# Reading an antibody interface on a mixed polar and greasy protein surface

The target is a gamma-butyrobetaine hydroxylase-like N-terminal domain-containing protein from Lacipirellulaceae. Its binding site poses a mixed chemical problem. One strand, Arg8 to Ala12, offers backbone groups that want hydrogen-bonding partners. Beside it lie nonpolar side chains (Val10, Met68, Leu70, Val76, Trp91), while Arg14 and Glu66 bring opposite charges. A binder has to satisfy all three features at once.

Both the complexes and the verdicts on binding here are computed predictions from models, not laboratory measurements.

Target sequence: MSIISAPRDVQALRGESVLRIVWPDREDRLAFRFARGECQCAQCVNEWTGARILDPETVPLDITIEQMELVGAYAVRIHWSDGHQSGLYTWERLRKLGEQSTSSGSAS

The binder is an antibody Fv, numbered sequentially along each chain.

Starting design, heavy then light chain: VH: EVQLVESGGGLVQPGGSLRLSCAASGYNVDDYYMNWVRQAPGKGLEWVGWIGFYNGKTTYAADFKRRFTFSLDTSKSTAYLQMNSLRAEDTAVYYCAKNGTPLSIYLGGFDVWGQGTLVTVSS VL: DIQLTQSPSSLSASVGDRVTITCSASQDIYRYFNWYQQKPGKAPKVLIYFADRLQSGVPSRFSGSGSGTDFTLTISSLQPEDFATYYCQQYNISSSTFGQGTKVEIK

A model of the two together, with the target as the first chain:
Amino acid sequence: MSIISAPRDVQALRGESVLRIVWPDREDRLAFRFARGECQCAQCVNEWTGARILDPETVPLDITIEQMELVGAYAVRIHWSDGHQSGLYTWERLRKLGEQSTSSGSAS
Amino acid sequence: EVQLVESGGGLVQPGGSLRLSCAASGYNVDDYYMNWVRQAPGKGLEWVGWIGFYNGKTTYAADFKRRFTFSLDTSKSTAYLQMNSLRAEDTAVYYCAKNGTPLSIYLGGFDVWGQGTLVTVSS
Amino acid sequence: DIQLTQSPSSLSASVGDRVTITCSASQDIYRYFNWYQQKPGKAPKVLIYFADRLQSGVPSRFSGSGSGTDFTLTISSLQPEDFATYYCQQYNISSSTFGQGTKVEIK
């Protein structure tokens, strides 16, 4: 995977429970619950073994995003309604998740 | 049409209290923050802070955190600014304003403002 | 606390002039930066957000540039309705400050 440019926008559409990512070449839509379950921070993934600490099935069905902030030019920090805010989503990570959702046919 | 209407301004003595209202209409308030901004006569703009309708969370500029409190009546789509221990330097027009886009990483500016309500703190 | 300093404090210009207003931040704010126009007795109106994005409905003669600490508002050809006071703002949800304003007057 080469360098991924920053998206034109990342929007939390709370009414749809969808994270909308607008790239220069495409648009991806990630369900909040999916994106929350894919958090890669040390509280969600064991940094030594790579084993997932967070069970994605325990993410609330009504999870939502309360706040987002840019981290440098390469990532976004998301503040989730379950109080979790330590995870960073790099543009590369978000692009992979968008491609994964399109392949599964579970995201629109 | 999106509309914000401030009310509750008036004349108050130093040390007094006053509650301002900001009634919002014409959009889904849950997707946006409500900001408060004040402007002393002949002076520039000063941000007071914001409150989120979706969860009641607040952020205050440091100078106001002790004396000013935000609250909501979600059934009326109305935000309140409670001002206590008022001083002469609090004399200003007080605006409410909403951010311009749904929650996004690029953060819109404040795209809709109320008309303002004047608070005068004088003996 | 982030301080914003606008320059100049005021200027006089003629219709058709190119006008440039600058704003310097006391620390790096990346692109969390907006420009506003305010006419007497009116609430402010946002012109530019995220340093260089034009607000819907704002004429294309307005443009913004900059990142980090130094930001510029440009009016390419001043119109009669552009005589106003202009404010810069940093805003990142956690905090905000406004510059002191720049008054643009008719020459």

In the starting model, heavy-chain Leu103 and Ile105, in the CDR-H3 loop, pair backbone to backbone with the target's Ala12 and Val10. Heavy-chain Tyr106 reaches the backbone of Pro7, and heavy-chain Lys57 forms a salt bridge with Glu66. The light chain adds Phe50 against Leu70 and Arg53 at the backbone of Arg8.

## Light-chain tyrosine 32 to serine

Does the light-chain tyrosine 32 to serine mutant weaken or strengthen the association of the binder with the target?

Neither, by prediction: it ranks about level, and the starting design remains the best design so far. Tyr32, in CDR-L1, only grazes the target's Leu70, and so does the smaller serine. That probably explains why losing the ring costs little. The model also loses the salt bridge between heavy-chain Lys57 and Glu66, without a visible penalty.

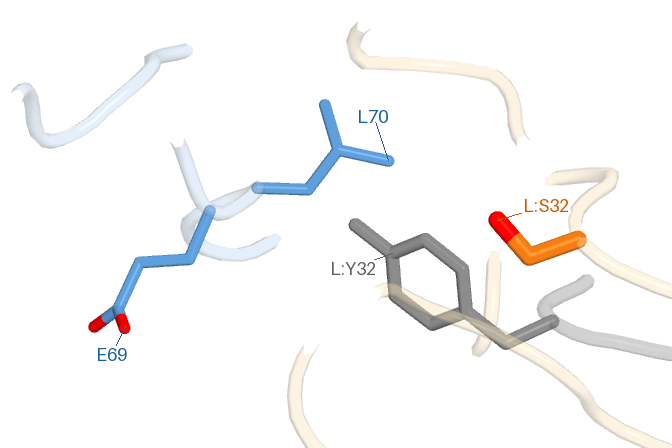
Light-chain tyrosine 32 to serine near target Glu69 and Leu70, with the old side chain gray, the new one orange and the target's residues blue. Only one of the repeated predictions is pictured each time, with dashes for its possible hydrogen bonds; the text goes by what most predictions agree on, which may be fewer bonds.

## Heavy-chain tyrosine 106 to arginine

Is the heavy-chain tyrosine 106 to arginine mutant a gain, a loss or neutral for predicted binding?

A loss, and a large one; the change is dropped. Tyr106, in CDR-H3, hydrogen-bonds to the backbone of the target's Pro7 and packs against Arg8, Asp9 and Leu70. The arginine mutant has no reliably placed complex, so its own contacts cannot be read. A likely reason for the loss is that a positive charge replaces an aromatic ring right beside the target's Arg8.

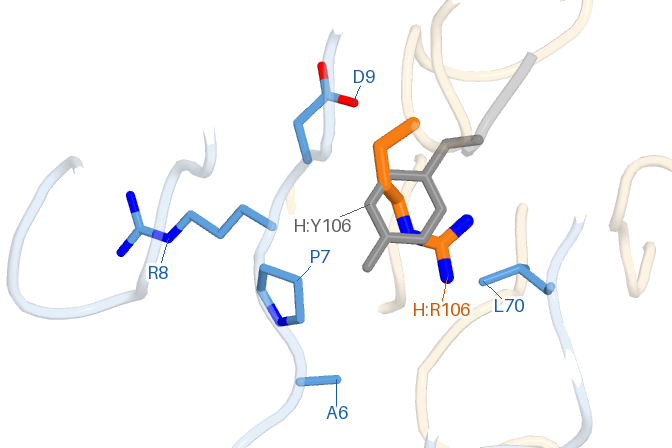
Heavy-chain tyrosine 106 to arginine, with target Ala6, Pro7, Arg8, Asp9 and Leu70.

## Heavy-chain aspartate 30 to asparagine, isoleucine 105 to glutamate and tyrosine 106 to tryptophan

Is predicted binding preserved, improved or reduced when these three heavy-chain changes are made together?

It is greatly reduced, and the starting design stays in place. Asp30, in CDR-H1, meets Arg14 through its backbone. Ile105 sits among the target's Val10, Met68, Leu70, Val76 and Trp91, and Tyr106 covers Arg8, Asp9 and Leu70. The model of the mutant is too uncertain to show what replaces these contacts. Glutamate's charge is probably unwelcome among nonpolar side chains, but the three effects cannot be separated.

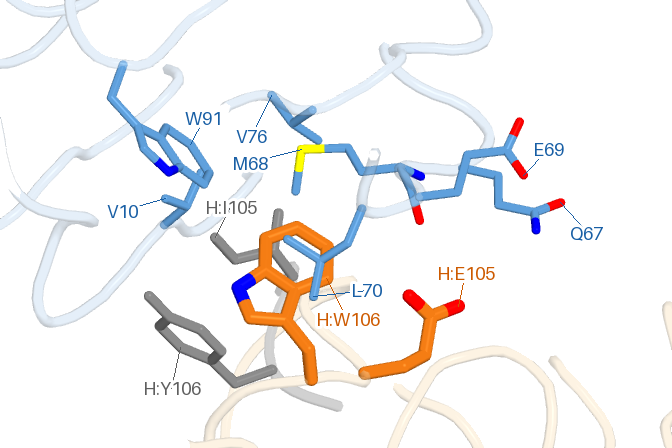
Heavy-chain isoleucine 105 to glutamate and tyrosine 106 to tryptophan, with target Val10, Gln67, Met68, Glu69, Leu70, Val76 and Trp91.

## Heavy-chain isoleucine 105 to serine with light-chain phenylalanine 50 to tryptophan

Does this pair of changes make the antibody a weaker predicted binder of the target?

Yes, far weaker, so neither change is kept. Before, Ile105 fills the nonpolar patch around Val10 and Trp91, while light-chain Phe50, in CDR-L2, packs against Leu70. No trustworthy arrangement emerges for the mutant. Serine's polarity may suit that patch poorly, though the larger tryptophan could be equally responsible.

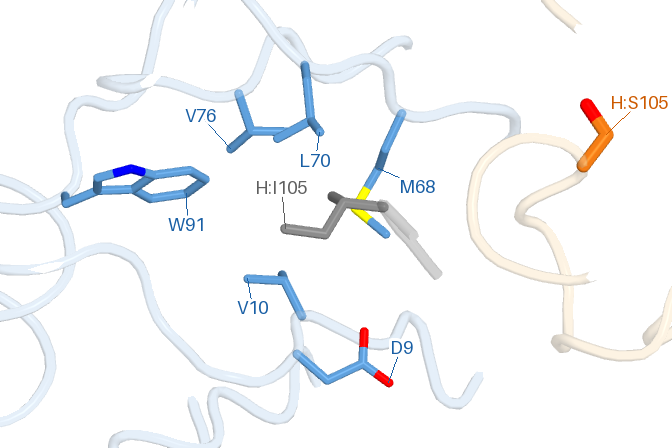
Heavy-chain isoleucine 105 to serine, laid onto the earlier design's pose, with target Asp9, Val10, Met68, Leu70, Val76 and Trp91.

## Heavy-chain aspartate 31 to glutamate and isoleucine 105 to methionine

Should this double mutant be considered a downgrade from the best design so far?

Yes, a plain downgrade by prediction, and the starting design is retained. Asp31, in CDR-H1, lies close to the target's Arg14 with little contact, and glutamate keeps its negative charge. Methionine, like Ile105, is nonpolar. With no dependable pose for the mutant, the contacts do not explain the result or say which change matters more.

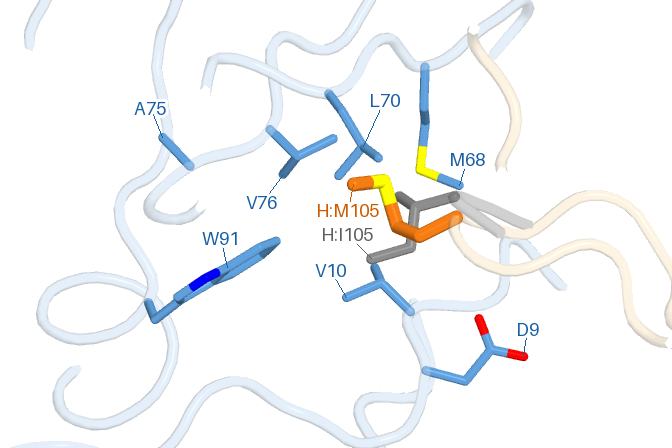
Heavy-chain isoleucine 105 to methionine, with target Asp9, Val10, Met68, Leu70, Ala75, Val76 and Trp91.

## Heavy-chain leucine 103 to glutamine

Does the heavy-chain leucine 103 to glutamine mutant gain or lose affinity for the target?

Neither; predicted affinity is essentially unchanged, and the change is not carried forward. Leu103 pairs with the backbone of Ala12 and packs on Ala12, Arg14, Ile65 and Gln67. Glutamine keeps the backbone pairing and the packing on Ala12 and Arg14, which may be why it is tolerated. The Lys57 to Glu66 salt bridge disappears here too, again at no evident cost.

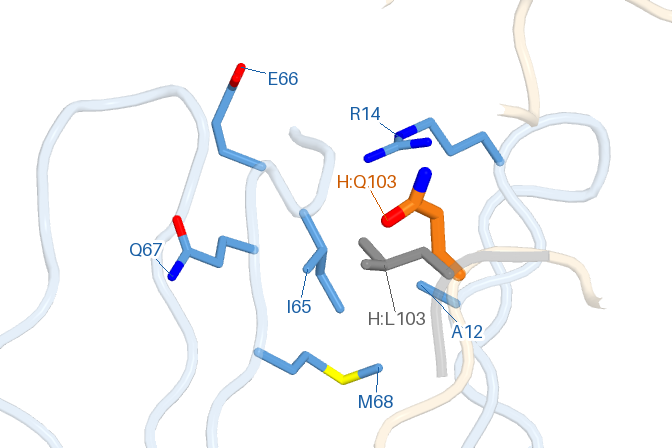
Heavy-chain leucine 103 to glutamine, with target Ala12, Arg14, Ile65, Glu66, Gln67 and Met68.

## Light-chain isoleucine 93 to valine

Does the light-chain isoleucine 93 to valine mutant weaken or strengthen the predicted association?

It does neither, and the best design so far is unaltered. Ile93, in CDR-L3, packs on the target's Gln67; valine, slightly smaller and just as nonpolar, hardly reaches it. This suggests that the contact contributes little.

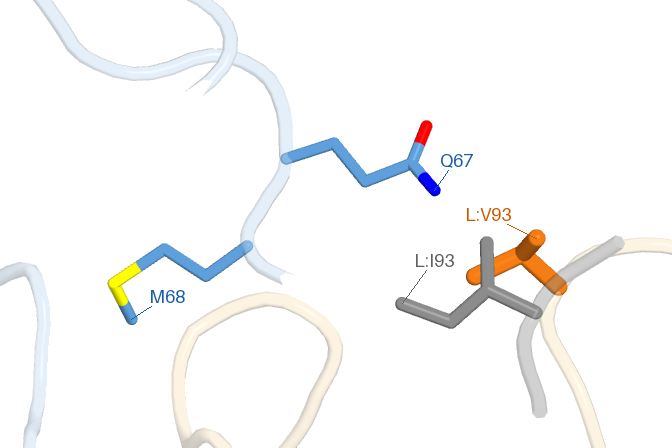
Light-chain isoleucine 93 to valine, with target Gln67 and Met68.

## Heavy-chain tyrosine 33 to threonine, leucine 103 to valine and isoleucine 105 to phenylalanine

Would you label this triple mutant a gain, a loss or neutral for predicted binding?

A heavy loss; all three changes are set aside. Tyr33, in CDR-H1, starts with a hydrogen bond to the backbone of Glu66, while Leu103 and Ile105 pair with Ala12 and Val10. The mutant's pose is too doubtful to compare. Threonine lacks tyrosine's ring and reach, which may contribute, but no single change can be blamed.

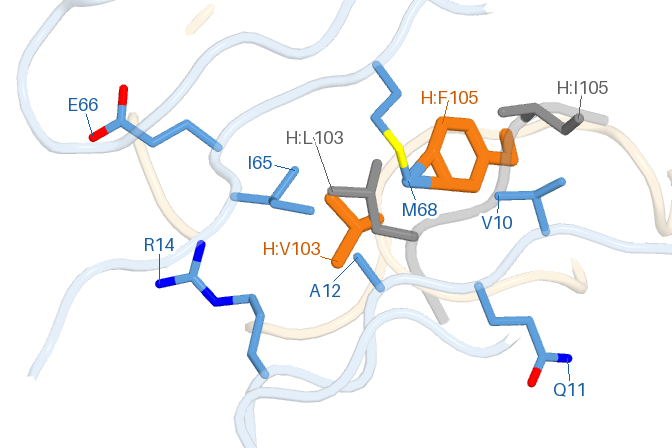
Heavy-chain leucine 103 to valine and isoleucine 105 to phenylalanine, with target Val10, Gln11, Ala12, Arg14, Ile65, Glu66 and Met68.

## Heavy-chain aspartate 31 to tyrosine, tyrosine 54 to leucine and serine 104 to asparagine

Is binding to the target preserved, improved or reduced in this mutant?

It is predicted to be much reduced, and the starting design is still the one to build on. Asp31 lies near Arg14, Tyr54 in CDR-H2 packs on Arg14 and Glu66, and Ser104 rests on Gln11. What the new side chains do is unclear, because the modelled placement is unreliable. Removing the negative charge beside Arg14 may hurt, but the trio hides each change's share.

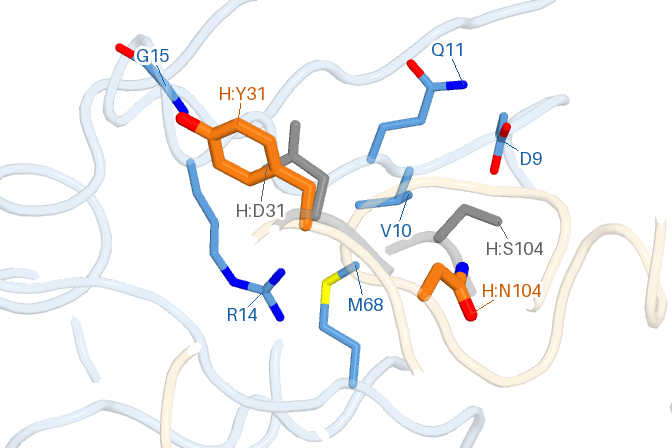
Heavy-chain aspartate 31 to tyrosine and serine 104 to asparagine, laid onto the earlier design's pose, with target Asp9, Val10, Gln11, Arg14, Gly15 and Met68.

## Heavy-chain leucine 103 to arginine with light-chain tyrosine 30 to glutamine

Do these two changes make the antibody a weaker predicted binder?

Yes, much weaker, and neither is adopted. Leu103 packs beside the target's Arg14, whereas light-chain Tyr30 makes only marginal contact with Leu70 and Gly72. The mutant's contacts cannot be read with confidence. Arginine probably meets repulsion from Arg14, although the glutamine change is not tested separately.

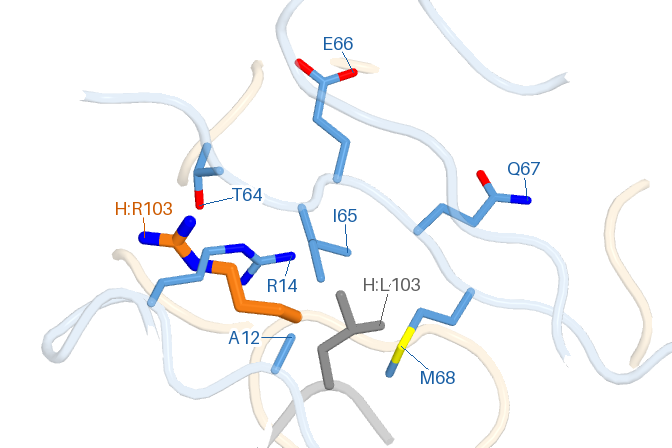
Heavy-chain leucine 103 to arginine, laid onto the earlier design's pose, with target Ala12, Arg14, Thr64, Ile65, Glu66, Gln67 and Met68.

## Heavy-chain aspartate 31 to glutamate and tyrosine 106 to tryptophan with light-chain phenylalanine 50 to methionine

Is this triple mutant a downgrade from the best design so far?

Yes, it is predicted to be plainly worse, so the starting design holds its place. Tyr106 and light-chain Phe50 both pack on the target's Leu70, and Tyr106 also bonds to the backbone of Pro7. The model gives no firm view of their replacements. Tryptophan is aromatic but lacks tyrosine's hydroxyl, a possible handicap; the other two changes may matter as much.

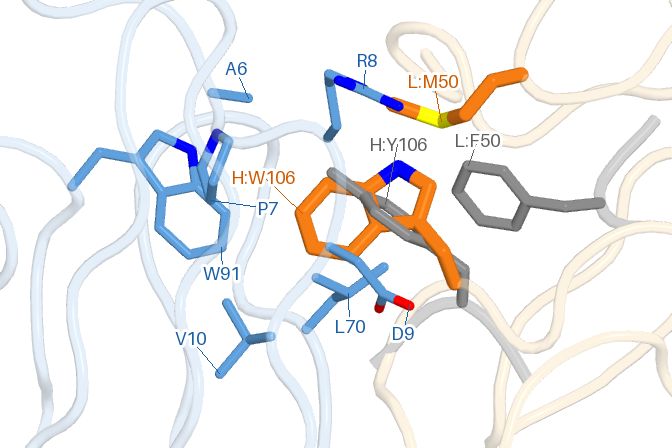
Heavy-chain tyrosine 106 to tryptophan and light-chain phenylalanine 50 to methionine, with target Ala6, Pro7, Arg8, Asp9, Val10, Leu70 and Trp91.

## Heavy-chain isoleucine 105 to alanine

Does the heavy-chain isoleucine 105 to alanine mutant gain or lose affinity for the target?

It gains predicted affinity, plainly, and becomes the best design so far. Alanine keeps the backbone pairing with Val10 but packs only on Leu70, giving up Ile105's contacts with Val10, Met68, Val76 and Trp91. A small nonpolar side chain is apparently enough here. Why it should be better than isoleucine, the contacts do not say.

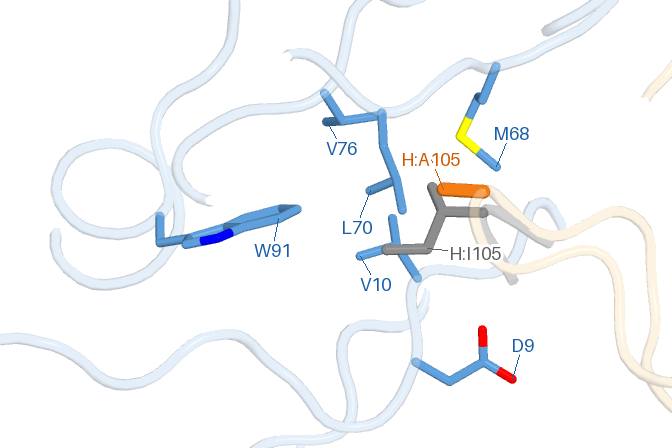
Heavy-chain isoleucine 105 to alanine, with target Asp9, Val10, Met68, Leu70, Val76 and Trp91.

## Heavy-chain lysine 57 to threonine

Starting now from the alanine 105 design, does heavy-chain lysine 57 to threonine weaken or strengthen the association?

It weakens it, by a plain margin in the prediction, and lysine stays. Lys57, in CDR-H2, barely meets Glu66 in this model, and threonine barely meets Gln67. More is lost at a distance: heavy-chain Pro102 leaves Gln11, and light-chain Tyr32 and Phe50 lose their contacts with Leu70. Threonine's shorter, uncharged side chain may play a part, but the local contacts alone do not account for the drop.

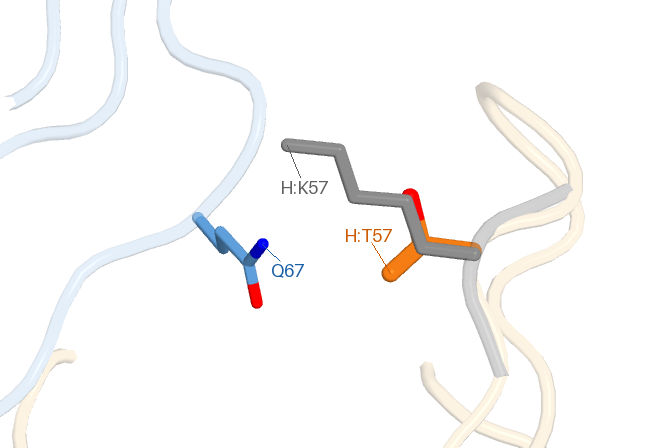
Heavy-chain lysine 57 to threonine, with the old binder laid onto the new pose and target Gln67 shown.

## Heavy-chain tyrosine 33 to leucine and leucine 103 to aspartate

Is this double mutant a gain, a loss or neutral for predicted binding?

A plain loss, so the alanine 105 design goes on unchanged. Aspartate 103 keeps the backbone pairing with Ala12 and gains a salt bridge with Arg14, but gives up Leu103's packing on Ala12 and Ile65. Leucine 33 has no steady contact, where Tyr33 had a faint one with Glu66. The new charge pair evidently does not make up for the combined cost, whose source remains unresolved.

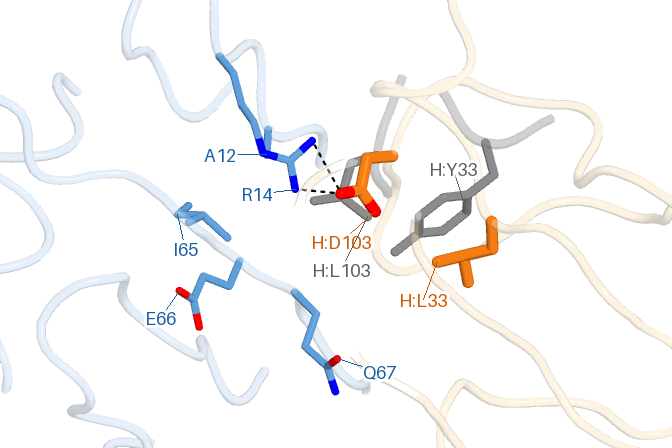
Heavy-chain tyrosine 33 to leucine and leucine 103 to aspartate, with target Ala12, Arg14, Ile65, Glu66 and Gln67.

## Heavy-chain leucine 103 to glycine with light-chain arginine 53 to lysine

Is predicted binding preserved, improved or reduced by this pair?

Reduced, plainly, and both changes are discarded. Glycine keeps the backbone pairing with Ala12 but has no side chain to pack there or on Ile65. Light-chain Arg53, in CDR-L2, had bonded to the backbone of the target's Arg8; lysine leaves a like charge near Arg8 without that bond. Either loss could plausibly contribute.

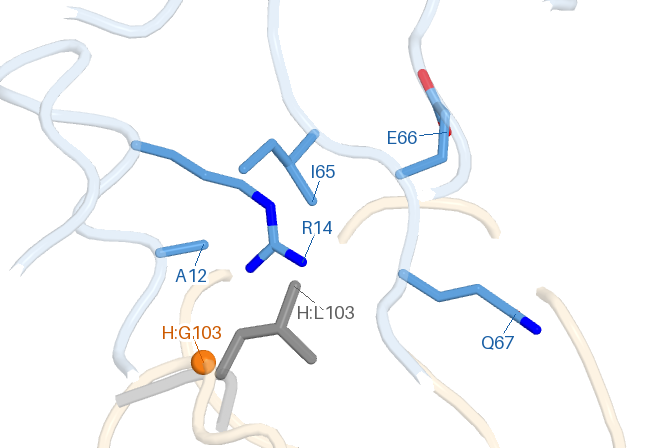
Heavy-chain leucine 103 to glycine, with target Ala12, Arg14, Ile65, Glu66 and Gln67.

## Heavy-chain methionine 34 to leucine and proline 102 to asparagine with light-chain tyrosine 32 to asparagine

Do these three changes make the antibody a weaker predicted binder of the target?

No, a plainly stronger one, and all three are carried forward. Heavy-chain Pro102 had packed on Gln11 and Leu13; asparagine instead hydrogen-bonds to Arg14, a polar match that may help. Light-chain Tyr32 gives up its bond to the backbone of Leu70, and residue 34 touches nothing before or after. Heavy-chain Tyr54 gains packing on Glu66, while Asp31 loses its bond to the backbone of Arg14. The credit belongs to the set, not to any one change.

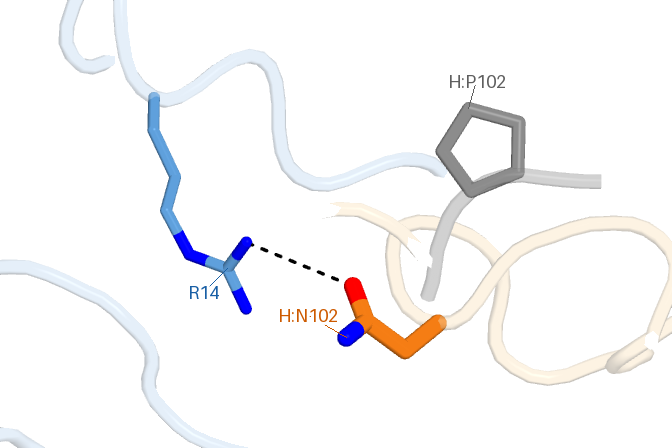
Heavy-chain proline 102 to asparagine, with the old binder laid onto the new pose and target Arg14 shown.

## Heavy-chain glycine 52 to leucine and threonine 101 to glycine

Should this double mutant be considered a downgrade from the best design so far?

No, it is a plain upgrade by prediction, and it takes over as the best design so far. Gly52, in CDR-H2, had no steady contact; leucine packs on the target's Gln67, so added side-chain bulk may help. Residue 101 makes no steady contact either way. Nearby, Tyr33 gains a hydrogen bond to Gln67, and the backbones of Asp30 and Asn102 bond to Arg14 and Gln11. The two changes are not separated.

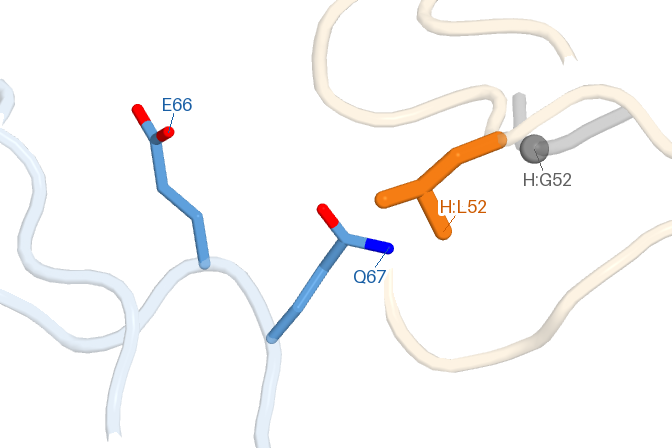
Heavy-chain glycine 52 to leucine, with target Glu66 and Gln67.

## Heavy-chain aspartate 30 to glutamate, leucine 52 to valine and tyrosine 54 to methionine

Does this triple mutant gain or lose affinity for the target?

It loses predicted affinity, plainly, and the leucine 52 design is kept. Glutamate 30 preserves the backbone bond to Arg14, and methionine 54 still packs on Arg14 and Glu66. Valine 52, being smaller, scarcely touches Gln67. That lost packing is the clearest visible difference, though it need not be the whole cause.

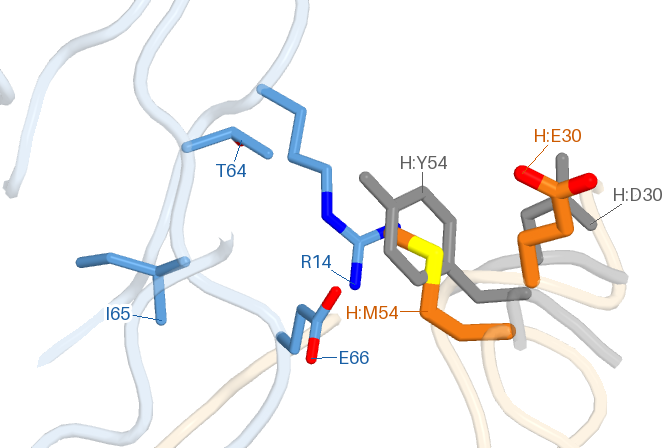
Heavy-chain aspartate 30 to glutamate and tyrosine 54 to methionine, with target Arg14, Thr64, Ile65 and Glu66.

## The overall best design

The overall best is the mutant with leucine 52 and glycine 101, built on the earlier heavy-chain changes to leucine 34, asparagine 102 and alanine 105 and the light-chain change to asparagine 32. It is predicted to bind far better than the starting design.

Overall best, heavy then light chain: VH: EVQLVESGGGLVQPGGSLRLSCAASGYNVDDYYLNWVRQAPGKGLEWVGWILFYNGKTTYAADFKRRFTFSLDTSKSTAYLQMNSLRAEDTAVYYCAKNGGNLSAYLGGFDVWGQGTLVTVSS VL: DIQLTQSPSSLSASVGDRVTITCSASQDIYRNFNWYQQKPGKAPKVLIYFADRLQSGVPSRFSGSGSGTDFTLTISSLQPEDFATYYCQQYNISSSTFGQGTKVEIK

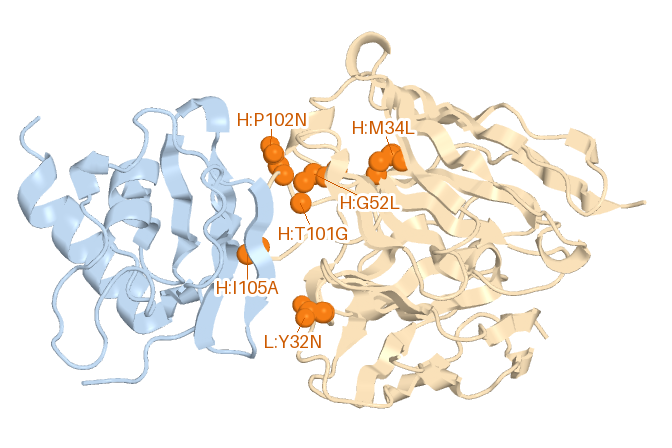
The whole final complex, with the target pale blue, the binder pale orange and the side chains that differ from the start as orange spheres.

## What this target wants from a binder

The predictions favor a CDR-H3 that pairs its backbone with Val10 and Ala12 through heavy-chain residues 105 and 103. At 105, small, nonpolar alanine is the one replacement tested alone, and it does well. Glutamate, serine, methionine and phenylalanine all appear in worse mutants, but always alongside other changes. At 103, leucine or glutamine serves; arginine, aspartate, glycine and valine are doubtful for the same reason. Keeping the backbone pairing is not sufficient by itself.

Heavy-chain 106 favors tyrosine, which meets Pro7, Arg8, Asp9 and Leu70. Arginine there is the clearest thing to avoid, and tryptophan has fared poorly in company. Around Arg14, the final model places Asp31 in a salt bridge and Tyr54 in packing contact, with Asn102 close by at the backbone of Gln11. Negative or neutral polar groups look sensible here, and added positive charge looks risky.

Near Gln67, the predictions favor leucine at heavy-chain 52, tyrosine at 33 and lysine at 57, whose replacement by threonine alone is predicted to hurt. On the light chain, Phe50 against Leu70 and Arg53 at the backbone of Arg8 are worth keeping, though their replacements were never tested alone. Positions 32 and 93 appear more forgiving: serine at 32 and valine at 93 each leave predicted binding about level.